Antibody Fv design against a Caudoviricetes terminal repeat-encoded protein

The binder covers a surface of beta strands and neighboring loops, where hydrophobic side chains lie among charged ones. The target is a terminal repeat-encoded protein from an unclassified Caudoviricetes phage, possibly just one domain of it. All structures and outcomes here are model predictions, not experimental results.

Target sequence: MNLIFERDDWSVDHEIIIKFKDGNFDWIDPLVSVHEDDGKLVVENERGHTYDYMLDDIEKYRIRVYSSEDIYDVEG

Starting antibody Fv: VH: QVQLVQSGAEVKKPGSSVKVSCKASGGTFSDMELSWVRQAPGQGLEWMGGIIIEFDVRNYAQKFQGRVTITADESTSTAYMELSSLRSEDTAVYYCARDTPYTRLALDIWGQGTMVTVSS VL: DIQMTQSPSTLSASVGDRVTITCRASRDVSKRLAWYQQKPGKAPKLLIYLASSLHSGVPSRFSGSGSGTEFTLTISSLQPDDFATYYCQQFRGFGDSTFGGGTKVEIK

Predicted starting complex, target first:
């Protein structure tokens, strides 16, 4: 398991957008965590739902982080 | 400075389609996120949909799902909104507007608007 | 879709008045709320983003507050240039956005 993102500022929302190689996408908001495990990108939302994506299906993704002082991206 | 310049006014018949263009200048087009917003005469603002240029992904307000198509052409730095199956209720000014990664929750640059009149 | 309820729909005021406009979201939108000013025949102009952050070049008499479901725009001392229609907008991530119905601020 390789941790990519874990929410540490609960006063603001976070999101991920995932572009797949077939041209489709998913968008998860509010975002809690993202990690890689066994060839998968594993995404958790604020309600505890998890989404598994095969890394081989992903073209790219972007995690957007909103804080009280800044907005920045984490990309993969 | 970033500017968004839209195509000119159009008069359309019910049942036809309209395609409005929005040309960006003064920035890096691929970094832009754009929204389309309309305003019927004397009415409020209505968000129609948006596009993330870099990802070539788009999302639409449920009211317009199935009738609206938002596209972009990076070679000309131009975005397009096409609305099909036009009705008289679609008579409005149509705006394109930019959201930036650093102000994501706001539309900070707006095009001048395109009047689309649908009349029989 | 999130519903945005903006009140009042019309407000009559005099120069120098303190003006307060409210928006209520049907769900928690955190601080993801913007305020716009629009004058007849013109595109909207951004005033406030992230509920309370003043956009560049906007006079300090404008302020925003709120989080979650209740938000306010305040003009501390109304000026002649402020007679316009004001809109709130929730913008919850990519493409999920809703405007309030607008508040027209008219001269009394």
């Amino acid at each position: 398991m390789n941790l990519i993102f874990e929410r540490d500022d609960w006063s603001v929302d976070h999101e991920i957008i995932i572009k797949f190689k077939d041209g489709n996408f998913d968008w998860i908001d509010p975002l809690v965590s993202v990690h890689e495990d066994d060839g998968k990108l594993v995404v958790e939302n604020e309600r505890g739902h998890t989404y598994d994506y095969m890394l081989d299906d992903i073209e790219k993704y972007r995690i957007r982080v909103y804080s009280s002082e800044d907005i920045y991206d984490v990309e993969g | 400075q970033v500017q968004l310049v839209q195509s000119g006014a159009e008069v359309k018949k019910p049942g036809s389609s309209v395609k409005v263009s929005c040309k960006a200048s003064g920035g890096t087009f691929s970094d832009m996120e754009l929204s389309w917003v309309r305003q019927a005469p004397g009415q409020g603002l209505e968000w129609m949909g948006g596009i993330i240029i870099e990802f070539d992904v788009r999302n639409y307000a449920q009211k317009f799902q199935g009738r609206v198509t938002i596209t972009a052409d990076e070679s000309t730095s131009t975005a397009y909104m096409e609305l099909s199956s036009l009705r008289s209720e679609d008579t409005a000014v149509y705006y394109c507007a930019r959201d930036t990664p650093y102000t994501r929750l706001a539309l900070d640059i707006w095009g001048q608007g395109t009047m689309v009149t649908v009349s029989s | 879709d999130i519903q945005m309820t903006q009140s009042p729909s019309t407000l009559s005021a005099s120069v120098g008045d303190r003006v307060t406009i409210t928006c209520r979201a049907s769900r928690d939108v955190s601080k993801r709320l913007a305020w716009y000013q629009q004058k007849p025949g013109k595109a909207p102009k951004l005033l406030i983003y992230l509920a309370s952050s003043l956009h560049s070049g906007v006079p300090s008499r404008f302020s925003g507050s709120g989080s979650g479901t209740e938000f306010t725009l305040t003009i501390s001392s109304l000026q002649p240039d402020d007679f316009a229609t004001y809109y709130c907008q929730q913008f919850r991530g990519f493409g999920d956005s809703t405007f309030g119905g607008g508040t027209k601020v008219e001269i009394k």

Numbering is sequential along each chain. Binder residues are marked heavy-chain or light-chain, and all others belong to the target. Each trial modifies the current lead, initially the starting design, and is compared with it.

In trial 1, heavy-chain I52E/F55Q in CDR-H2 is predicted to disfavor binding strongly. Heavy-chain Phe55 rests against the strand residues Ile17, Lys19, Lys60, Tyr61 and Arg62, with a backbone hydrogen bond to Lys19, while heavy-chain Ile52 grazes Ile17 and Arg62. The variant cannot be placed reliably. Two polar side chains probably suit this patch poorly, since it is lined by Ile17 and the carbon stems of lysine and arginine.

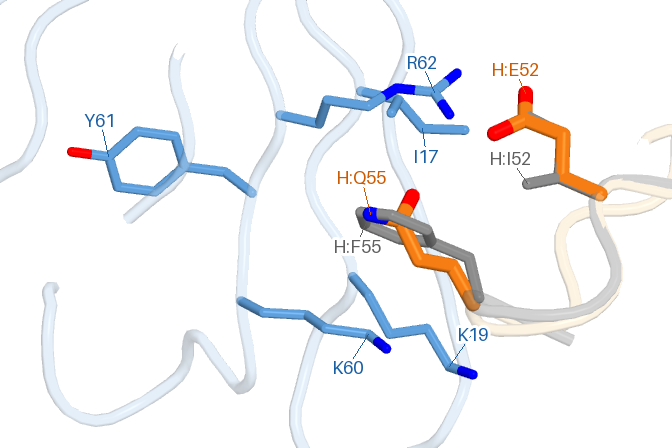
Heavy-chain I52E/F55Q overlaid on the earlier pose near Ile17, Lys19 and Arg62, with old side chains gray, new ones orange and target residues blue. These views use one predicted model apiece and draw its polar contacts as dashes; the text counts only contacts that most of the models share.

Judged against the current lead, the trial 2 variant, heavy-chain F55H/L105I with light-chain F94V, has a far looser predicted hold. No dependable pose emerges. Three hydrophobic contacts are disturbed together: the Ile17 patch, heavy-chain Leu105 on Tyr66, and light-chain Phe94 on Phe25 and Trp27. Their separate effects are unknown.

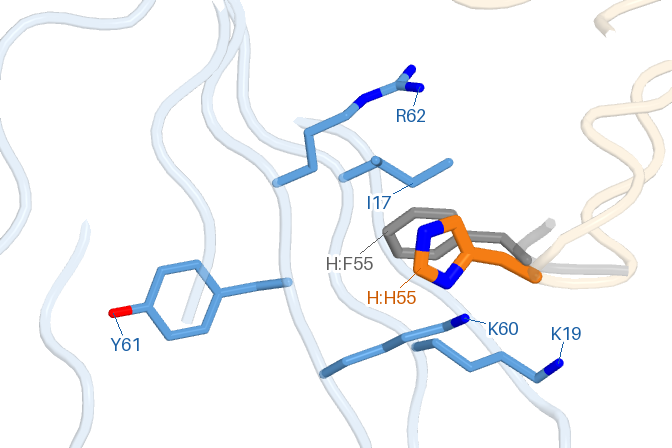
Heavy-chain F55H overlaid on the earlier pose beside Ile17, Lys19, Lys60, Tyr61 and Arg62.

With heavy-chain T100H/R104P in CDR-H3, trial 3, predicted binding improves. Heavy-chain Arg104 forms a salt bridge with Glu15 and a hydrogen bond with Tyr66, but sits near the positive Arg62 and Arg64. Proline gives up those bonds and lies against Tyr66 and Ile71, and light-chain Arg92 gains contact with Trp27. Relief of charge repulsion is a plausible cause. Neither residue at heavy-chain position 100 holds a steady contact, though an indirect contribution is possible. This variant becomes the current lead.

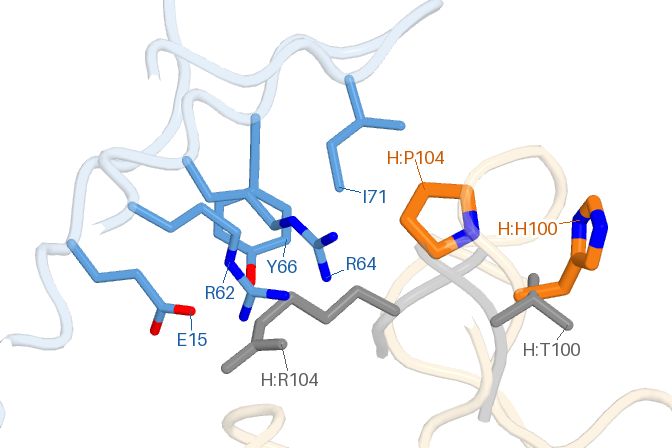
Heavy-chain T100H/R104P with Glu15, Arg62, Arg64, Tyr66 and Ile71.

Predicted affinity following heavy-chain F55Y/D56N, trial 4, turns out lower. Tyrosine adds a hydrogen bond to the Tyr61 backbone but loses Ile17, and heavy-chain Val57 loses Lys19. A new salt bridge from heavy-chain Glu54 to Lys60 apparently does not compensate. Heavy-chain position 56 only brushes Lys19 either way, but removing its negative charge near that lysine may also cost something.

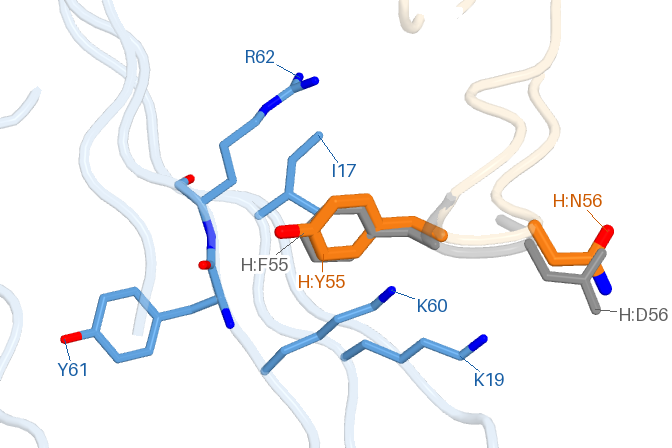
Heavy-chain F55Y/D56N with Ile17, Lys19, Lys60, Tyr61 and Arg62.

In trial 5, heavy-chain F55M/P101F appears in the model to compromise binding. Methionine keeps most of the ring's contacts, including the backbone hydrogen bond, but no longer packs against Lys19. Heavy-chain position 101 trades a glancing contact with Ile71 for one with Arg64, so the added ring seems to bring little, although light-chain Leu50 gains Ser68.

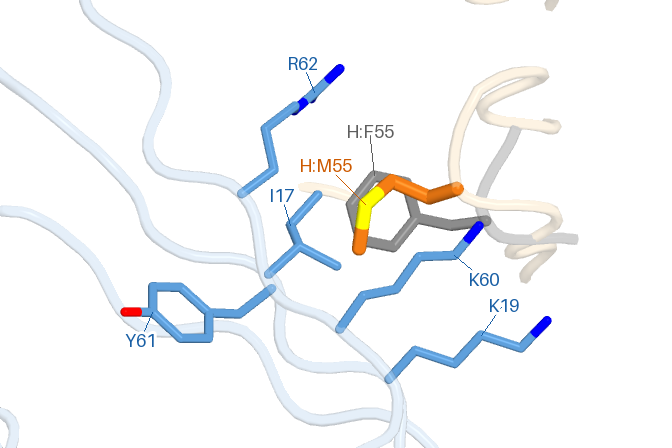
Heavy-chain F55M with Ile17, Lys19, Lys60, Tyr61 and Arg62.

Trial 6, heavy-chain F55R/L105K, is predicted to disfavor binding heavily, and the model settles on no clear pose. Both replacements exchange a hydrophobic contact for a positive charge. The arginine would face Lys19, Lys60 and Arg62, making repulsion likely, while the lysine replaces a leucine that leans on Tyr66.

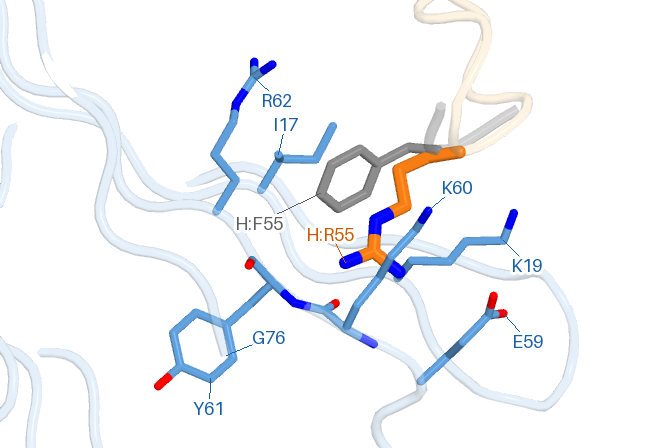
Heavy-chain F55R overlaid on the earlier pose near Ile17, Lys19, Lys60 and Arg62.

Against the current lead, the trial 7 variant, heavy-chain P104Y with light-chain F94V, has a looser modelled hold. Tyrosine merely skims Ile71, whereas proline packs against both Ile71 and Tyr66. In CDR-L3, light-chain Phe94 covers Ile17 and Phe25 in the current lead, but the shorter valine only just reaches Trp27. Heavy-chain Val57 also loses Lys19. Thinner hydrophobic packing is the likely explanation.

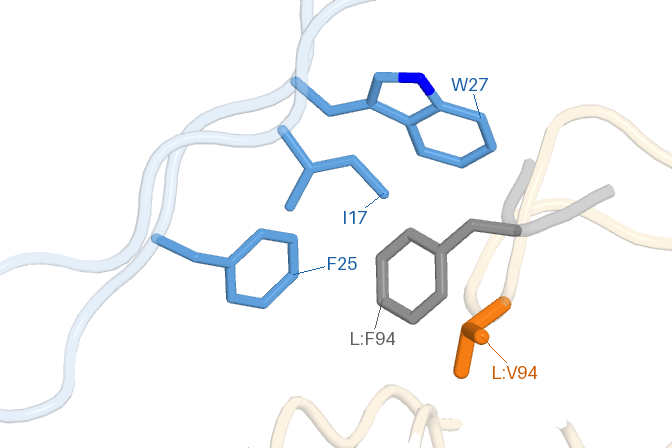
Light-chain F94V with Ile17, Phe25 and Trp27.

With heavy-chain F55G and light-chain G95V, trial 8, predicted binding weakens sharply, leaving the pose uncertain. Glycine has no side chain to cover the Ile17 patch. Valine replaces a glycine that lightly touches Trp27, and may also crowd or stiffen CDR-L3.

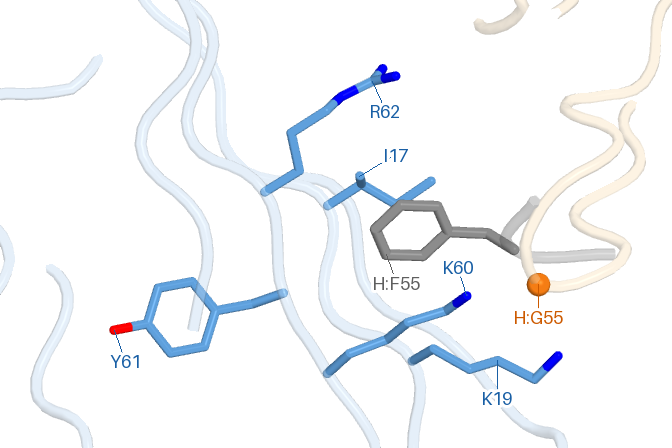
Heavy-chain F55G overlaid on the earlier pose beside Ile17, Lys19, Lys60, Tyr61 and Arg62.

Computed affinity following heavy-chain E54Y/F55W with light-chain F94L, trial 9, comes out lower. Tryptophan keeps all of phenylalanine's partners, so the loss may lie elsewhere. Heavy-chain Tyr54 removes an acid from near Glu75 but gives up the backbone hydrogen bond to Lys60. Light-chain Leu94 loses Ile17 and Phe25 and only grazes Trp27.

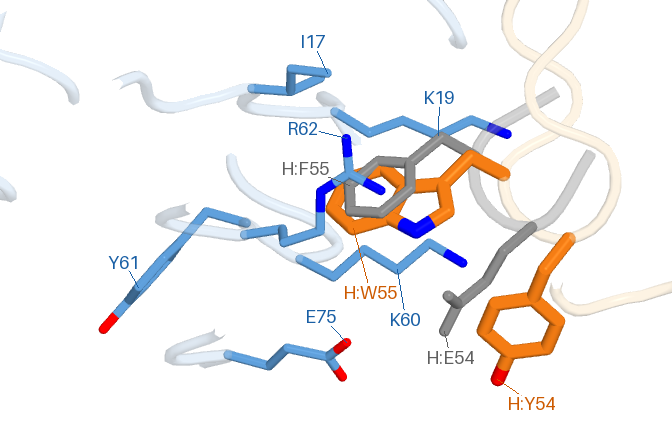
Heavy-chain E54Y/F55W with Ile17, Lys19, Lys60, Arg62 and Glu75.

In trial 10, heavy-chain F55Q/L105S appears to compromise predicted binding severely. Polar groups replace hydrophobic ones at the Ile17 patch and at Tyr66, and no trustworthy pose results. Glutamine at heavy-chain position 55 has now fared this way with two different partners, which casts suspicion on it without isolating it.

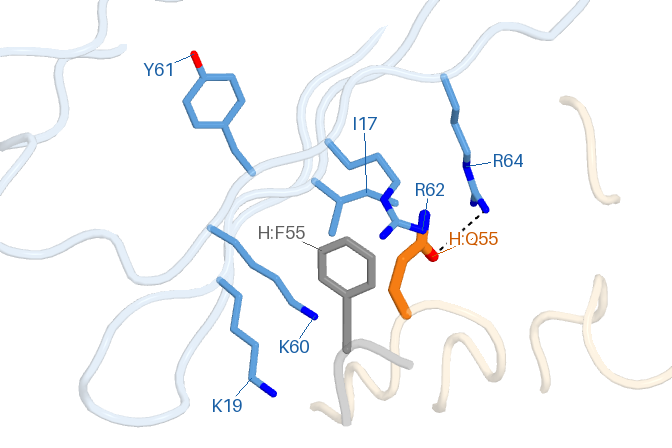
Heavy-chain F55Q with Ile17, Lys19, Lys60, Arg62 and Arg64.

Trial 11, heavy-chain E33D/I52V, is predicted to favor binding. Each replacement shortens a side chain by one carbon while keeping its character. Heavy-chain Asp33 in CDR-H1 retains the salt bridges to Arg62 and Arg64, and heavy-chain Val52 still brushes Ile17 and Arg62. The unchanged contacts do not explain the gain. Both replacements enter the current lead.

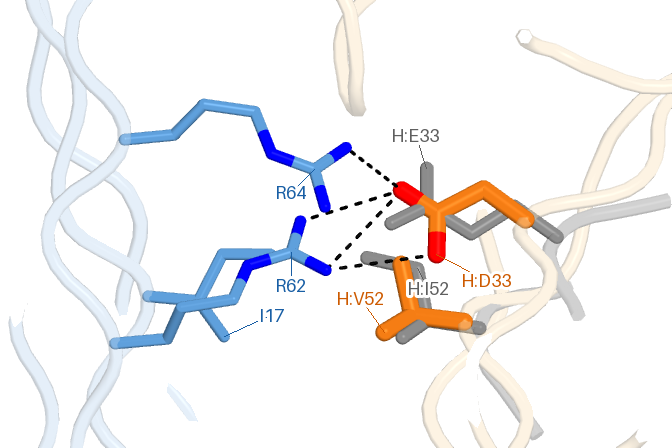
Heavy-chain E33D/I52V with Ile17, Arg62 and Arg64.

Compared with the current lead, the trial 12 variant, heavy-chain F55T/P104A with light-chain G93F, has a much looser predicted hold. Its placement is unresolved. Threonine is probably too small and polar for the Ile17 patch, and alanine offers Ile71 less surface than proline. The new light-chain ring may also crowd a spot where glycine just meets Glu15 and Tyr66.

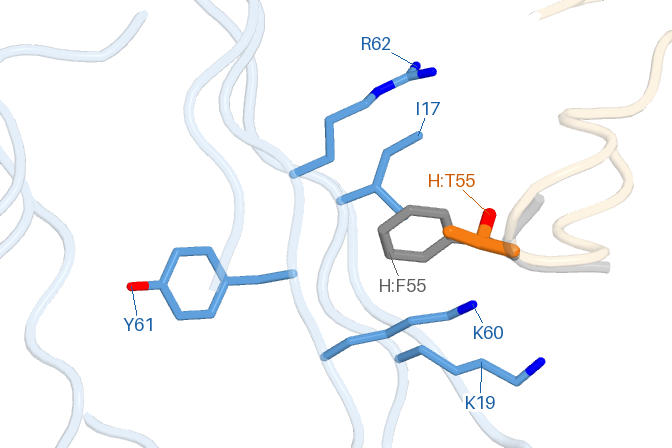
Heavy-chain F55T overlaid on the earlier pose beside Ile17, Lys19, Lys60, Tyr61 and Arg62.

With heavy-chain F55L/D56N, trial 13, modelled binding weakens. Leucine keeps Ile17, Lys60, Arg62 and the backbone hydrogen bond, but stops packing against Lys19 and Tyr61. The binder shifts, bringing heavy-chain Pro101 onto Arg64 and heavy-chain Asp33 near the like-charged Glu15. Heavy-chain Asn56 still only grazes Lys19. It also features in trial 4, so the loss need not come from leucine.

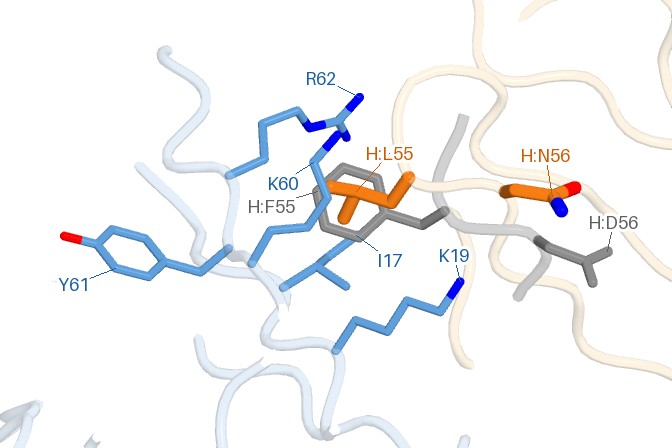
Heavy-chain F55L/D56N with Ile17, Lys19, Lys60, Tyr61 and Arg62.

Predicted affinity following heavy-chain F55L/T103S/L105G, trial 14, turns out higher. Here leucine keeps Tyr61 as well as Ile17, Lys60 and Arg62. Heavy-chain Ser103 lightly meets Val65 and Tyr66, and heavy-chain Gly105 gives up the Tyr66 contact. The pose shifts: heavy-chain Glu54 leaves Glu75 and forms a salt bridge with Arg62, heavy-chain Asp56 gains a backbone hydrogen bond to Lys19, and heavy-chain Val57 reaches Ile17, while light-chain Arg32 loses packing against Asp13. Smaller side chains may let CDR-H2 seat better, though no single replacement can be credited. All three join the current lead.

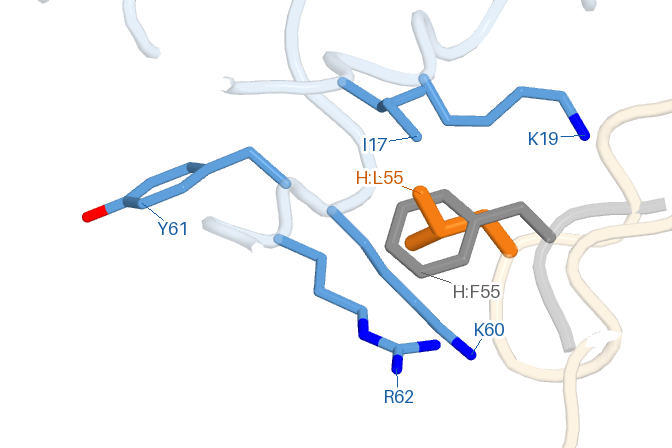
Heavy-chain F55L with Ile17, Lys19, Lys60, Tyr61 and Arg62.

In trial 15, heavy-chain L55M with light-chain S56P/F94L appears in the model to compromise binding. Methionine preserves leucine's contacts. In CDR-L2, proline touches Tyr72 but lacks a backbone NH, and serine's backbone hydrogen bond to Glu69 disappears. Light-chain Tyr49 moves its hydrogen bond from Glu69 to Ser68, and heavy-chain Val57 loses Lys19. Light-chain Leu94 keeps Trp27 but loses Ile17 and Phe25, again suggesting that the ring matters.

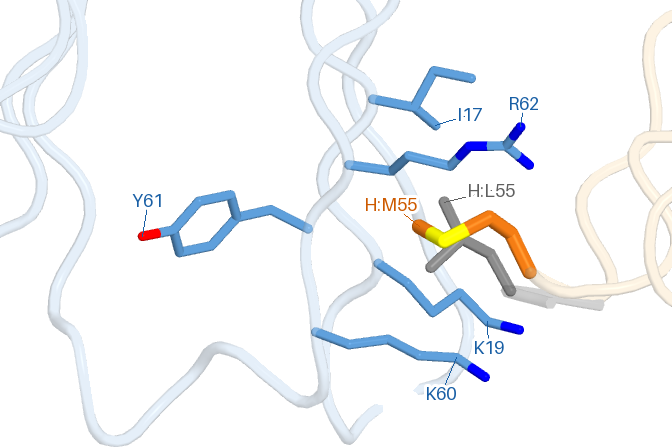
Heavy-chain L55M with Ile17, Lys19, Lys60, Tyr61 and Arg62.

The best design overall comes from trial 14 and carries heavy-chain E33D/I52V/F55L/T100H/T103S/R104P/L105G with the original light chain. It is predicted to bind far better than the start, with a confidently modelled interface.

Final sequence: VH: QVQLVQSGAEVKKPGSSVKVSCKASGGTFSDMDLSWVRQAPGQGLEWMGGIVIELDVRNYAQKFQGRVTITADESTSTAYMELSSLRSEDTAVYYCARDHPYSPGALDIWGQGTMVTVSS VL: DIQMTQSPSTLSASVGDRVTITCRASRDVSKRLAWYQQKPGKAPKLLIYLASSLHSGVPSRFSGSGSGTEFTLTISSLQPDDFATYYCQQFRGFGDSTFGGGTKVEIK

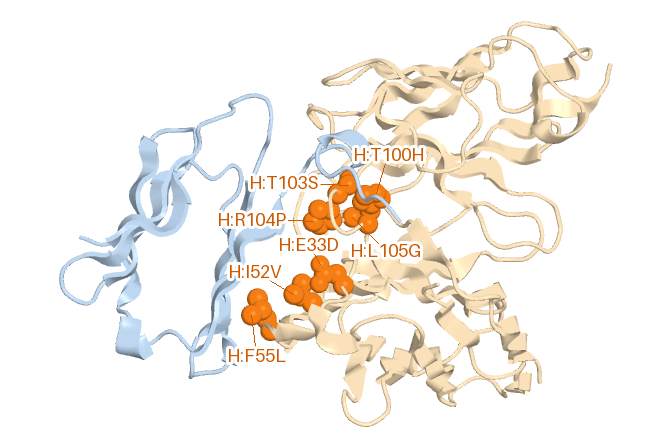
The final complex, with the target pale blue, the binder pale orange and side chains that differ from the start as orange spheres.

On the strands, the predictions favor hydrophobic cover with acids alongside. Heavy-chain position 55 suits phenylalanine or, given the accompanying CDR-H3 replacements, leucine. Heavy-chain Val57 and light-chain Phe94 extend the cover across Ile17 and Phe25, with the ring also reaching Trp27. Heavy-chain Asp33 pairs with Arg62 and Arg64, heavy-chain Glu54 pairs with Arg62, and heavy-chain Asp56 hydrogen-bonds to Lys19 through the backbone.

Around the loops, the predictions favor a compact, uncharged heavy-chain Pro104 against Arg64 and Tyr66, with light-chain Leu50 and Phe91 also on Tyr66. Positive charge belongs at light-chain Arg32 and Arg92, facing Asp29 and, for the former, Asp13. Glu69 takes hydrogen bonds from heavy-chain His100 and light-chain Tyr49, His55 and Ser56, while heavy-chain Tyr102 lies against Glu69 and Tyr72.

The predictions argue against small, strongly polar or positive residues at heavy-chain position 55, positive charge near Arg62 and Arg64, asparagine at heavy-chain position 56, and loss of the ring at light-chain position 94. Every trial combines replacements, so each of these preferences remains an inference.